Designing a nanobody against an acyl carrier protein

One serine marks out this site, the residue that in acyl carrier proteins bears the phosphopantetheine arm. Our target is an acyl carrier protein from Phycisphaerae, and the serine begins a helical stretch where hydrophobic and acidic side chains mingle. The binder is a nanobody. Every structure here is computed, and every effect on binding is a model's estimate rather than a measurement.

Target sequence: MRDDSPSPEPEAKRPGLKLAQGHATIEAQPPRRRAGSSYRRRTDVTEAEIEAKVIDIVAEQMGVDKSEITRETNFTNDLNADSLDTVELVMEFEDEFETSIPDEEAEKIQTVGQAIEYICKAAGNKG

Starting nanobody: DVQLQASGGGSVQAGGSLRLSCVASQNLPPSTFVGWYRQVPGSQRERVALIGGDRRAFAGSVEGRFTISRDNAKNSIYLQMNNLKPEDSAVYYCRAKLYGPYWGQGTQVTVSS

Predicted complex (target, then binder):
């Protein structure tokens, strides 16, 4: 119903995502199967939160249902994003996640999953 | 606080030119992402042109006719509108995402046939 209207409430506070700085990399996928190393799911929660926010942004910006979006969703081919859509998505990601995406890196981001991967790497820069 | 203000609108004949200004009251970081938008009464607001760092993008309806530039010394972003058409008539706004959903009053552009 009413996500069309701009909220009258300004953002008075930083995003409450202090957890976004998790060690979000699943650097190799095998380690998640072992108990033992400092595996705790904080990394999974942080990555899952980044993914949820990216999907929210894409759904709202492109006017599609979140259920239509997967990591393989291509902005241009699947969502018909034009150059304005892609630049604005990058701006929204930079704002939401307080990160900078150089133009050369932005050109490589063609799918939702690629956006998530870049943002996770930028947040942790350890993975 | 209001950080960005659009101005420079006016009336011109078709084929004419106008330059709109988006002025910040404080220093803008050089890579600040700013969008120009326009709206006619009864229609949805549409994006016109975006600038972020060195990257620029334009709506198809204005590509080749509009250009966008940044003057960091004056905390200003300019939209140069050439070969104006009556369908370009609208209220024009500038906005940076970091300021939330504030749109301000904008500046009226009227292009007569």
């Amino acid at each position: 119903m009413r996500d069309d209207s701009p909220s009258p409430e300004p953002e008075a506070k930083r995003p409450g995502l202090k957890l976004a700085q998790g060690h979000a990399t699943i650097e190799a996928q095998p380690p998640r199967r072992r108990a033992g190393s400092s595996y705790r799911r904080r990394t999974d929660v942080t990555e899952a939160e980044i993914e949820a926010k990216v999907i929210d942004i894409v759904a709202e910006q492109m006017g599609v249902d979140k259920s239509e979006i997967t990591r393989e969703t291509n902005f241009t081919n699947d969502l018909n994003a034009d150059s304005l859509d892609t630049v604005e998505l990058v701006m929204e990601f930079e704002d939401e996640f307080e990160t900078s995406i150089p133009d050369e890196e932005a050109e490589k981001i063609q799918t939702v999953g690629q956006a998530i991967e870049y943002i996770c790497k930028a947040a942790g820069n350890k993975g | 606080d209001v950080q960005l203000q659009a101005s420079g609108g006016g009336s011109v004949q078709a084929g004419g030119s106008l330059r709109l200004s988006c002025v910040a009251s404080q220093n803008l970081p050089p890579s600040t992402f700013v969008g120009w938008y326009r709206q006619v009464p009864g229609s949805q607001r549409e994006r016109v042109a975006l600038i972020g760092g060195d990257r620029r993008a334009f709506a198809g309806s204005v590509e080749g006719r509009f250009t966008i530039s940044r003057d960091n010394a004056k905390n200003s972003i300019y939209l140069q509108m050439n070969n104006l058409k009556p369908e370009d008539s609208a209220v024009y706004y500038c906005r940076a995402k970091l300021y939330g959903p504030y749109w301000g009053q904008g500046t009226q552009v009227t292009v007569s046939s």

Numbering runs sequentially along each chain, with no antibody scheme. At the start, the binder's Phe33, Leu50, Arg55 and Ala57 cover the target's Leu84, Val87, Glu88 and Met91. Binder Arg47 forms salt bridges with target Asp85 and Glu88, and binder Lys97 rests against target Glu92. Each round mutates the baseline, meaning the best design so far, and is compared with it.

What happens when the binder's valine 34, in CDR1, goes to methionine? The variant scores above the starting design and becomes the baseline. Neither side chain touches the target steadily, so contacts do not explain the gain. The pose shifts, and the longer side chain may act indirectly, by changing how the nanobody presents its loops.

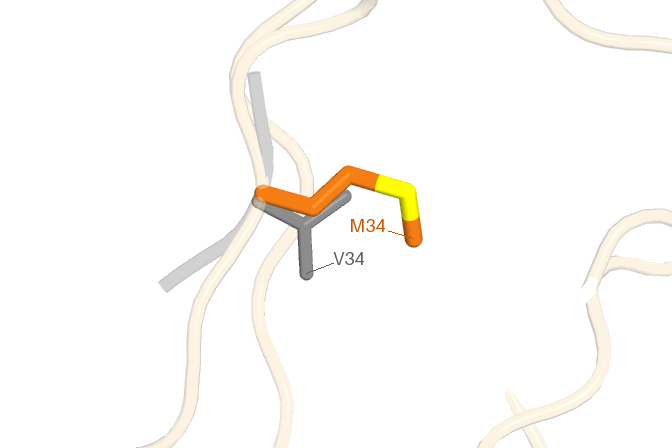
Valine 34 to methionine, with no target residue near enough to draw; close-ups show old side chains in gray, new ones in orange and target residues in blue. Throughout, dashed lines are the polar contacts of just the one model drawn; the text counts only contacts that most of the models share.

How does alanine 57 to serine, in CDR2, fare? It ranks far lower than the baseline and is dropped. The alanine's methyl group lies against the target's Val87, whereas with serine the model cannot place the binder confidently. A hydroxyl may be costly to bury beside a hydrophobic side chain that offers it no hydrogen bond.

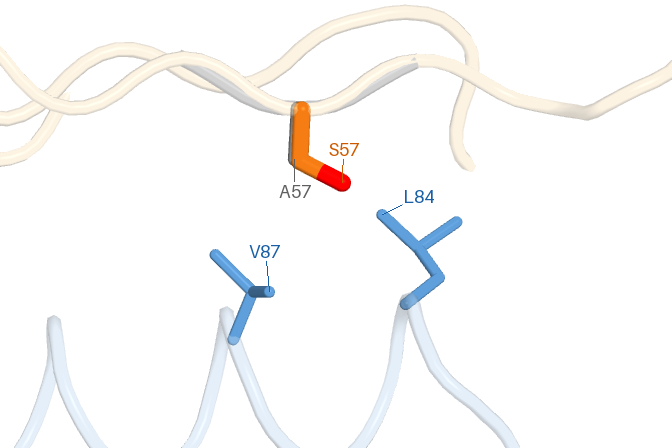
Alanine 57 to serine, laid onto the baseline pose near target Leu84 and Val87.

What about alanine 57 to lysine? This mutation is predicted to be very harmful, so alanine stays. No reliable pose emerges. Lysine might seem suited to an acidic target, but this position faces the target's Val87, where there is probably little room for a long, charged side chain.

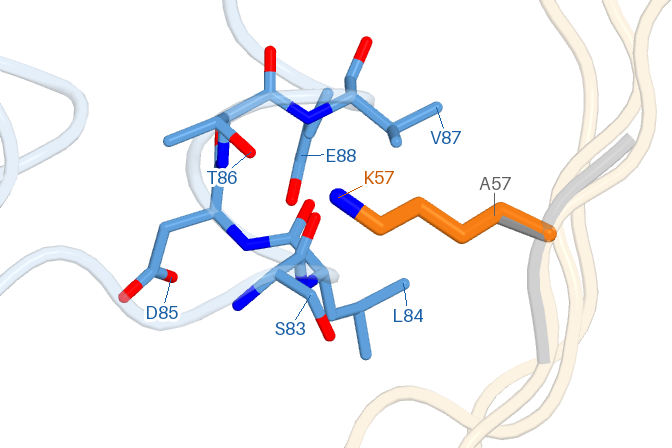
Alanine 57 to lysine, laid onto the baseline pose beside target Ser83 through Glu88.

What does leucine 50 to methionine do in CDR2? The design scores far below the baseline, and leucine is kept. Leu50 sits against the target's Glu88 and Met91, but the methionine variant has no dependable placement. Both residues are hydrophobic and similar in size, so the branched, less flexible shape of leucine may be what matters.

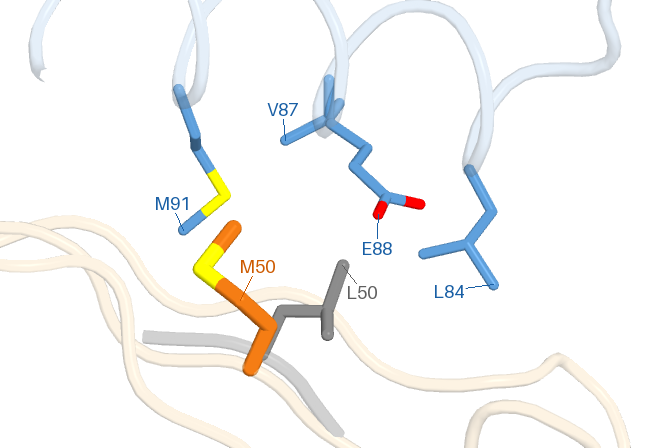
Leucine 50 to methionine, laid onto the baseline pose with target Leu84, Val87, Glu88 and Met91.

Suppose arginine 55 to asparagine, in CDR2, comes together with tyrosine 99 to methionine, in CDR3? The pair ranks far lower and is discarded. In the baseline, Arg55 lies along the target's Val87, Val90 and Met91, forms salt bridges with Glu94 and Asp103, and hydrogen bonds to the backbone of Ile101. Binder Tyr99 has no steady contact, and the variant's pose is uncertain. Short, neutral asparagine is the likelier cause, though this round cannot separate the two mutations.

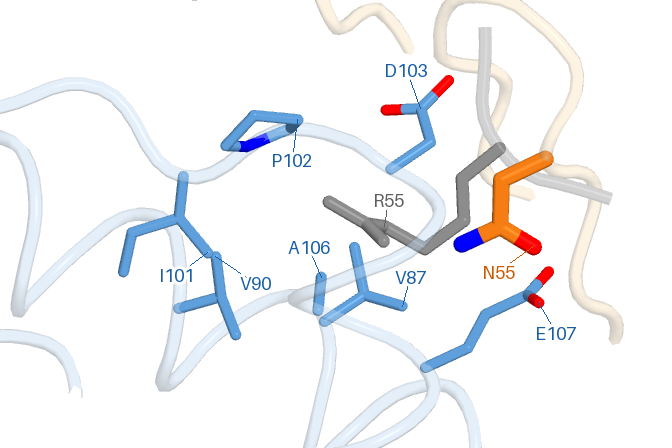
Arginine 55 to asparagine, with target residues including Val87, Val90, Ile101 and Asp103.

Where does phenylalanine 33 to arginine, in CDR1, leave the design? It scores below the baseline and is not kept. The ring contacts the target's Glu88, Met91, Glu92 and Asp95. Arginine holds on to Met91 and Asp95, adding a backbone hydrogen bond to the first and a salt bridge to the second. But the pose shifts: binder Leu50 and Arg55 both lose Met91, Arg55 also loses Val90, and binder Asp54 comes near the like-charged target Asp103. The new contacts apparently do not repay the lost hydrophobic packing.

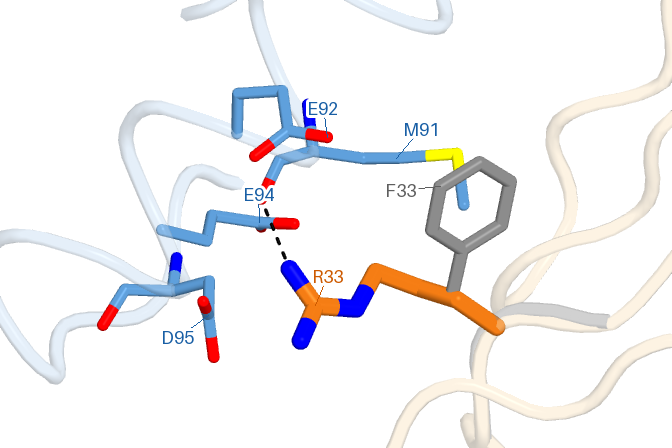
Phenylalanine 33 to arginine, with target Met91, Glu92, Glu94 and Asp95.

What is the effect of arginine 55 to glutamate? The predicted harm is large, and the baseline stands. The model finds no trustworthy pose. Reversing the charge puts an acid where arginine paired with the target's Glu94 and Asp103, so attraction probably turns to repulsion. This time the position is changed alone, which shows its importance to the prediction.

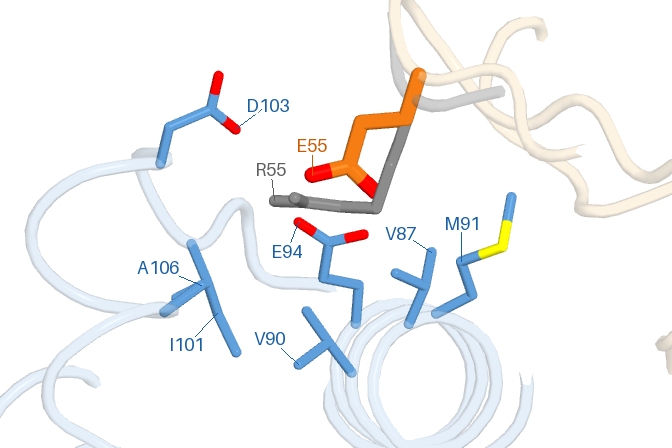
Arginine 55 to glutamate, laid onto the baseline pose among target residues including Val87, Glu94 and Asp103.

How does lysine 97 to tyrosine, in CDR3, compare? It ranks lower, so lysine remains. Lys97 rests on the target's Glu92, while tyrosine hydrogen bonds to Glu88 and touches Met91. As the pose shifts, binder Leu50 loses Met91 and binder Arg55 loses Val90. Giving up that packing, along with a positive charge near an acidic surface, may outweigh the new bond.

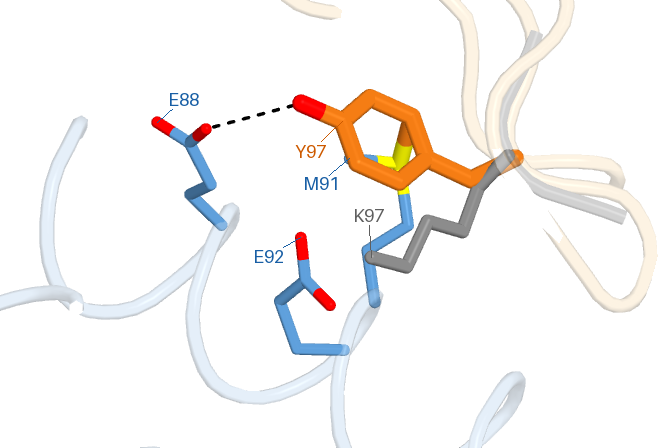
Lysine 97 to tyrosine, with target Glu88, Met91 and Glu92.

What comes of alanine 57 to glycine combined with alanine 59 to tyrosine, both in CDR2? Together they score far below the baseline, and neither is carried forward. Ala57 contacts the target's Val87, Ala59 only grazes Leu84, and the double mutant cannot be placed with confidence. Glycine removes a methyl group while tyrosine adds a bulky ring, and this round alone cannot assign the loss to either.

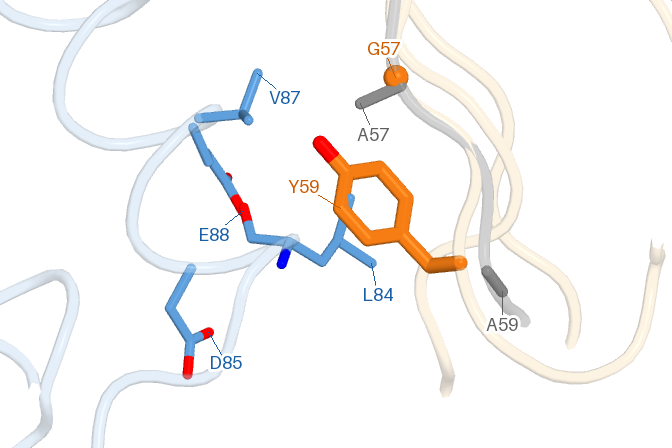
Alanine 59 to tyrosine and alanine 57 to glycine, laid onto the baseline pose with target Leu84, Asp85, Val87 and Glu88.

And glycine 52 to histidine, in CDR2, with proline 101 to asparagine, in CDR3? This pair ranks higher, and both mutations enter the baseline. Gly52 only brushes the target's Met91, whereas histidine packs against Val90 and Met91 and hydrogen bonds to Glu94. A ring with polar nitrogens suits this border between hydrophobic and acidic surface. In the shifted pose, binder Phe33 trades Glu92 for Val87, and binder Leu50 leaves Glu88 and Met91. Position 101 has no steady contact before or after, so histidine is the more plausible contributor, but it is not tested alone.

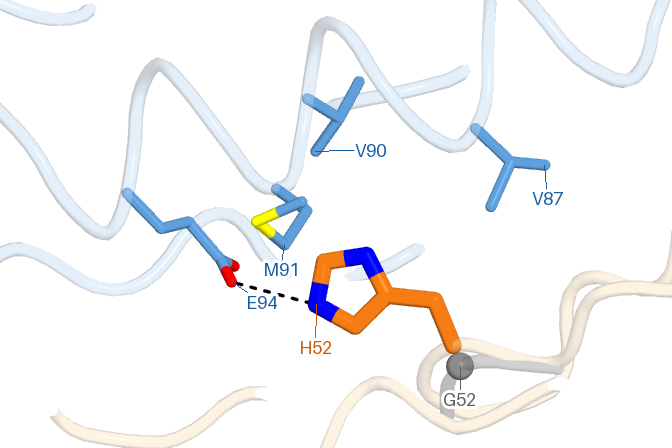
Glycine 52 to histidine, with target Val87, Val90, Met91 and Glu94.

How do arginine 55 to phenylalanine and alanine 59 to glycine perform together? They are predicted to be harmful and are set aside. Arg55 now contacts the target's Asp103 and Ala106, with a salt bridge to Asp103, but phenylalanine reaches only Val87. Position 59 grazes Leu84 either way. The pose shifts, and binder His52 loses Met91 while binder Ala57 loses Val87. The missing charge is a reasonable explanation, although the glycine may contribute.

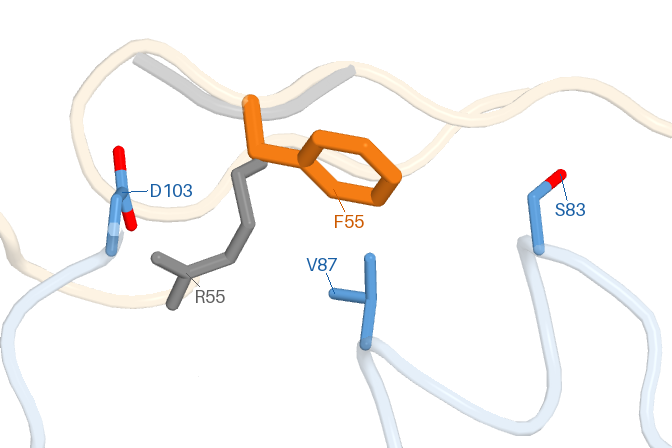
Arginine 55 to phenylalanine, with target Ser83, Val87 and Asp103.

What does the model make of alanine 57 to tryptophan? It ranks the variant far lower, and the baseline is unchanged. Ala57 by now nestles against the target's Ser83, Leu84 and Val87. Tryptophan touches only Leu84, and the binder adopts a different pose. The large ring probably cannot fit where the two proteins approach so closely.

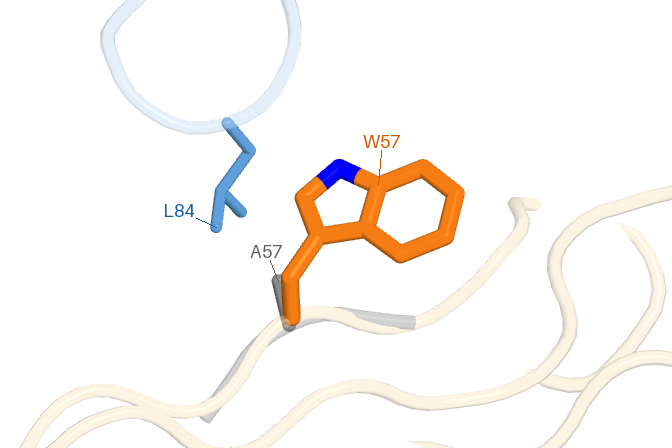
Alanine 57 to tryptophan, with target Leu84.

What happens with alanine 57 to glycine on its own? The design scores above the baseline and replaces it. Glycine only lightly touches the target's Ser83, Leu84 and Val87, but in the shifted pose the backbone of binder Phe58 hydrogen bonds to Ser83. Binder Arg47 also gains target Lys13, while His52 loses Val90. Removing the side chain may let the backbone settle closer, which fits the losses with larger residues here. It also casts suspicion on Tyr59 in the earlier pairing, though that baseline was different.

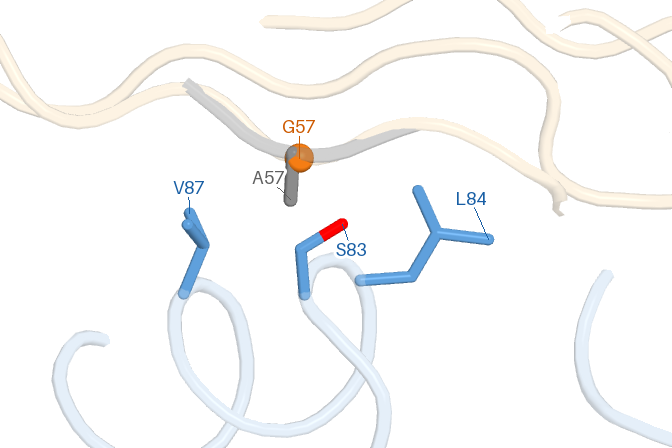
Alanine 57 to glycine, with target Ser83, Leu84 and Val87.

Where does phenylalanine 33 to tyrosine land? It lands below the baseline, and phenylalanine stays. Both rings contact the target's Val87, Glu88 and Met91, and tyrosine adds a hydrogen bond to Glu88. The pose shifts and binder Arg47 loses Lys13. These contacts do not clearly explain the drop, though the hydroxyl may cost more to bury than its bond returns.

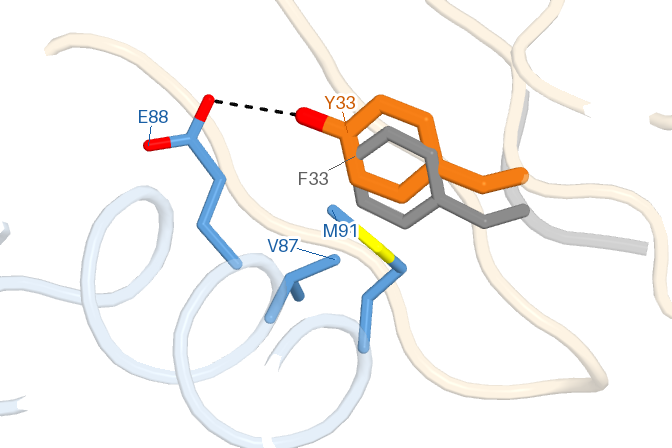
Phenylalanine 33 to tyrosine, with target Val87, Glu88 and Met91.

What follows from leucine 50 to lysine plus glycine 57 to valine? The combination ranks far lower and is rejected. Leu50 now packs against the target's Leu84, Gly57 skims Ser83, Leu84 and Val87, and the variant yields no convincing pose. Lysine brings charge to a hydrophobic contact and valine brings bulk to a tight one, so either could be responsible.

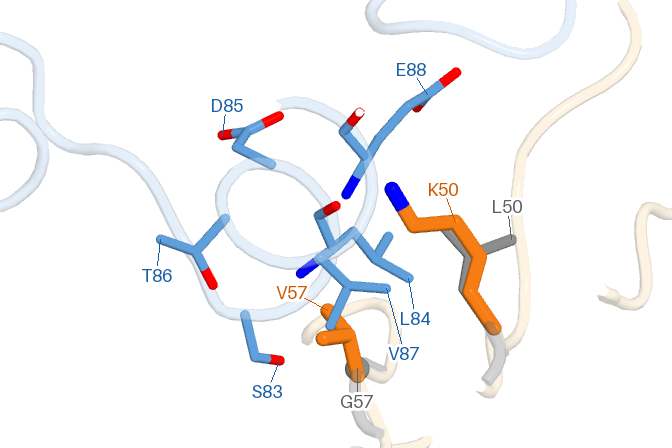
Leucine 50 to lysine and glycine 57 to valine, laid onto the baseline pose beside target Ser83 through Glu88.

How does arginine 55 to aspartate turn out? It scores far below the baseline, so arginine is retained. Arg55 stretches across the target's Val87, Val90, Asp103 and Ala106. Aspartate instead hydrogen bonds to Ser83 and touches Leu84, with the binder in a different pose. A short acid probably can neither span the original surface nor sit comfortably near Asp103.

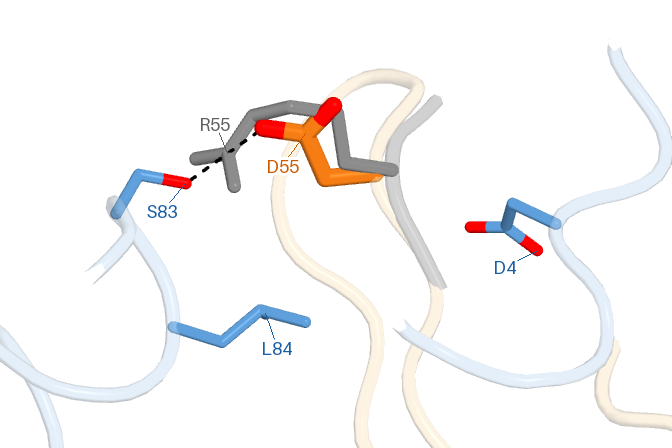
Arginine 55 to aspartate, with target Asp4, Ser83 and Leu84.

The best design overall carries valine 34 to methionine, glycine 52 to histidine, alanine 57 to glycine and proline 101 to asparagine. It ranks far higher than the starting nanobody, and its predicted interface is confident.

Final nanobody: DVQLQASGGGSVQAGGSLRLSCVASQNLPPSTFMGWYRQVPGSQRERVALIHGDRRGFAGSVEGRFTISRDNAKNSIYLQMNNLKPEDSAVYYCRAKLYGNYWGQGTQVTVSS

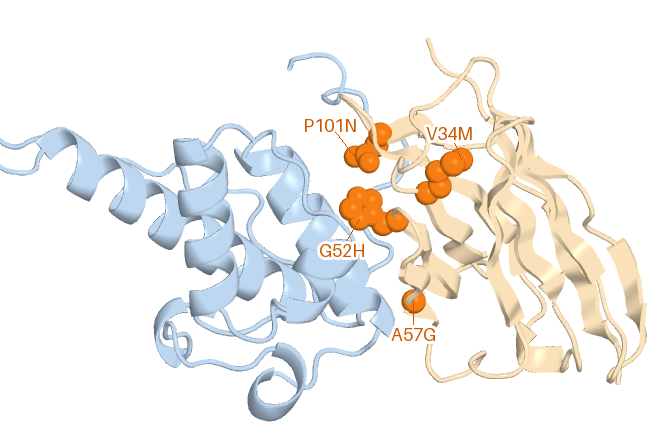
The final complex, with the target in pale blue, the binder in pale orange and the side chains that differ from the start as orange spheres.

What does this target want from a binder? The predictions favor hydrophobic cover for its Leu84, Val87 and Met91, supplied by Leu50 and the plain aromatic ring of Phe33. They favor a long, positive side chain at binder position 55, where arginine reaches from Val87 toward Asp103, and glycine at position 57, beside the backbone hydrogen bond to the target's Ser83. Histidine at position 52 suits the target's Glu94, though its benefit is seen only alongside Asn101. Met34 is favored without any steady contact.

Around this core, the modelled interface pairs binder Arg47 with target Asp85 and Glu88, and binder Lys97 with target Asp95. Binder Gln44, Arg45 and Trp103 meet the target's loop from Pro8 to Ala12, but no round tests them. The predictions argue against acids at binder position 55, anything larger than alanine at 57, and even a similar-sized substitute for Leu50. They also discourage adding polar bonds at positions 33 and 97 at the expense of the existing fit.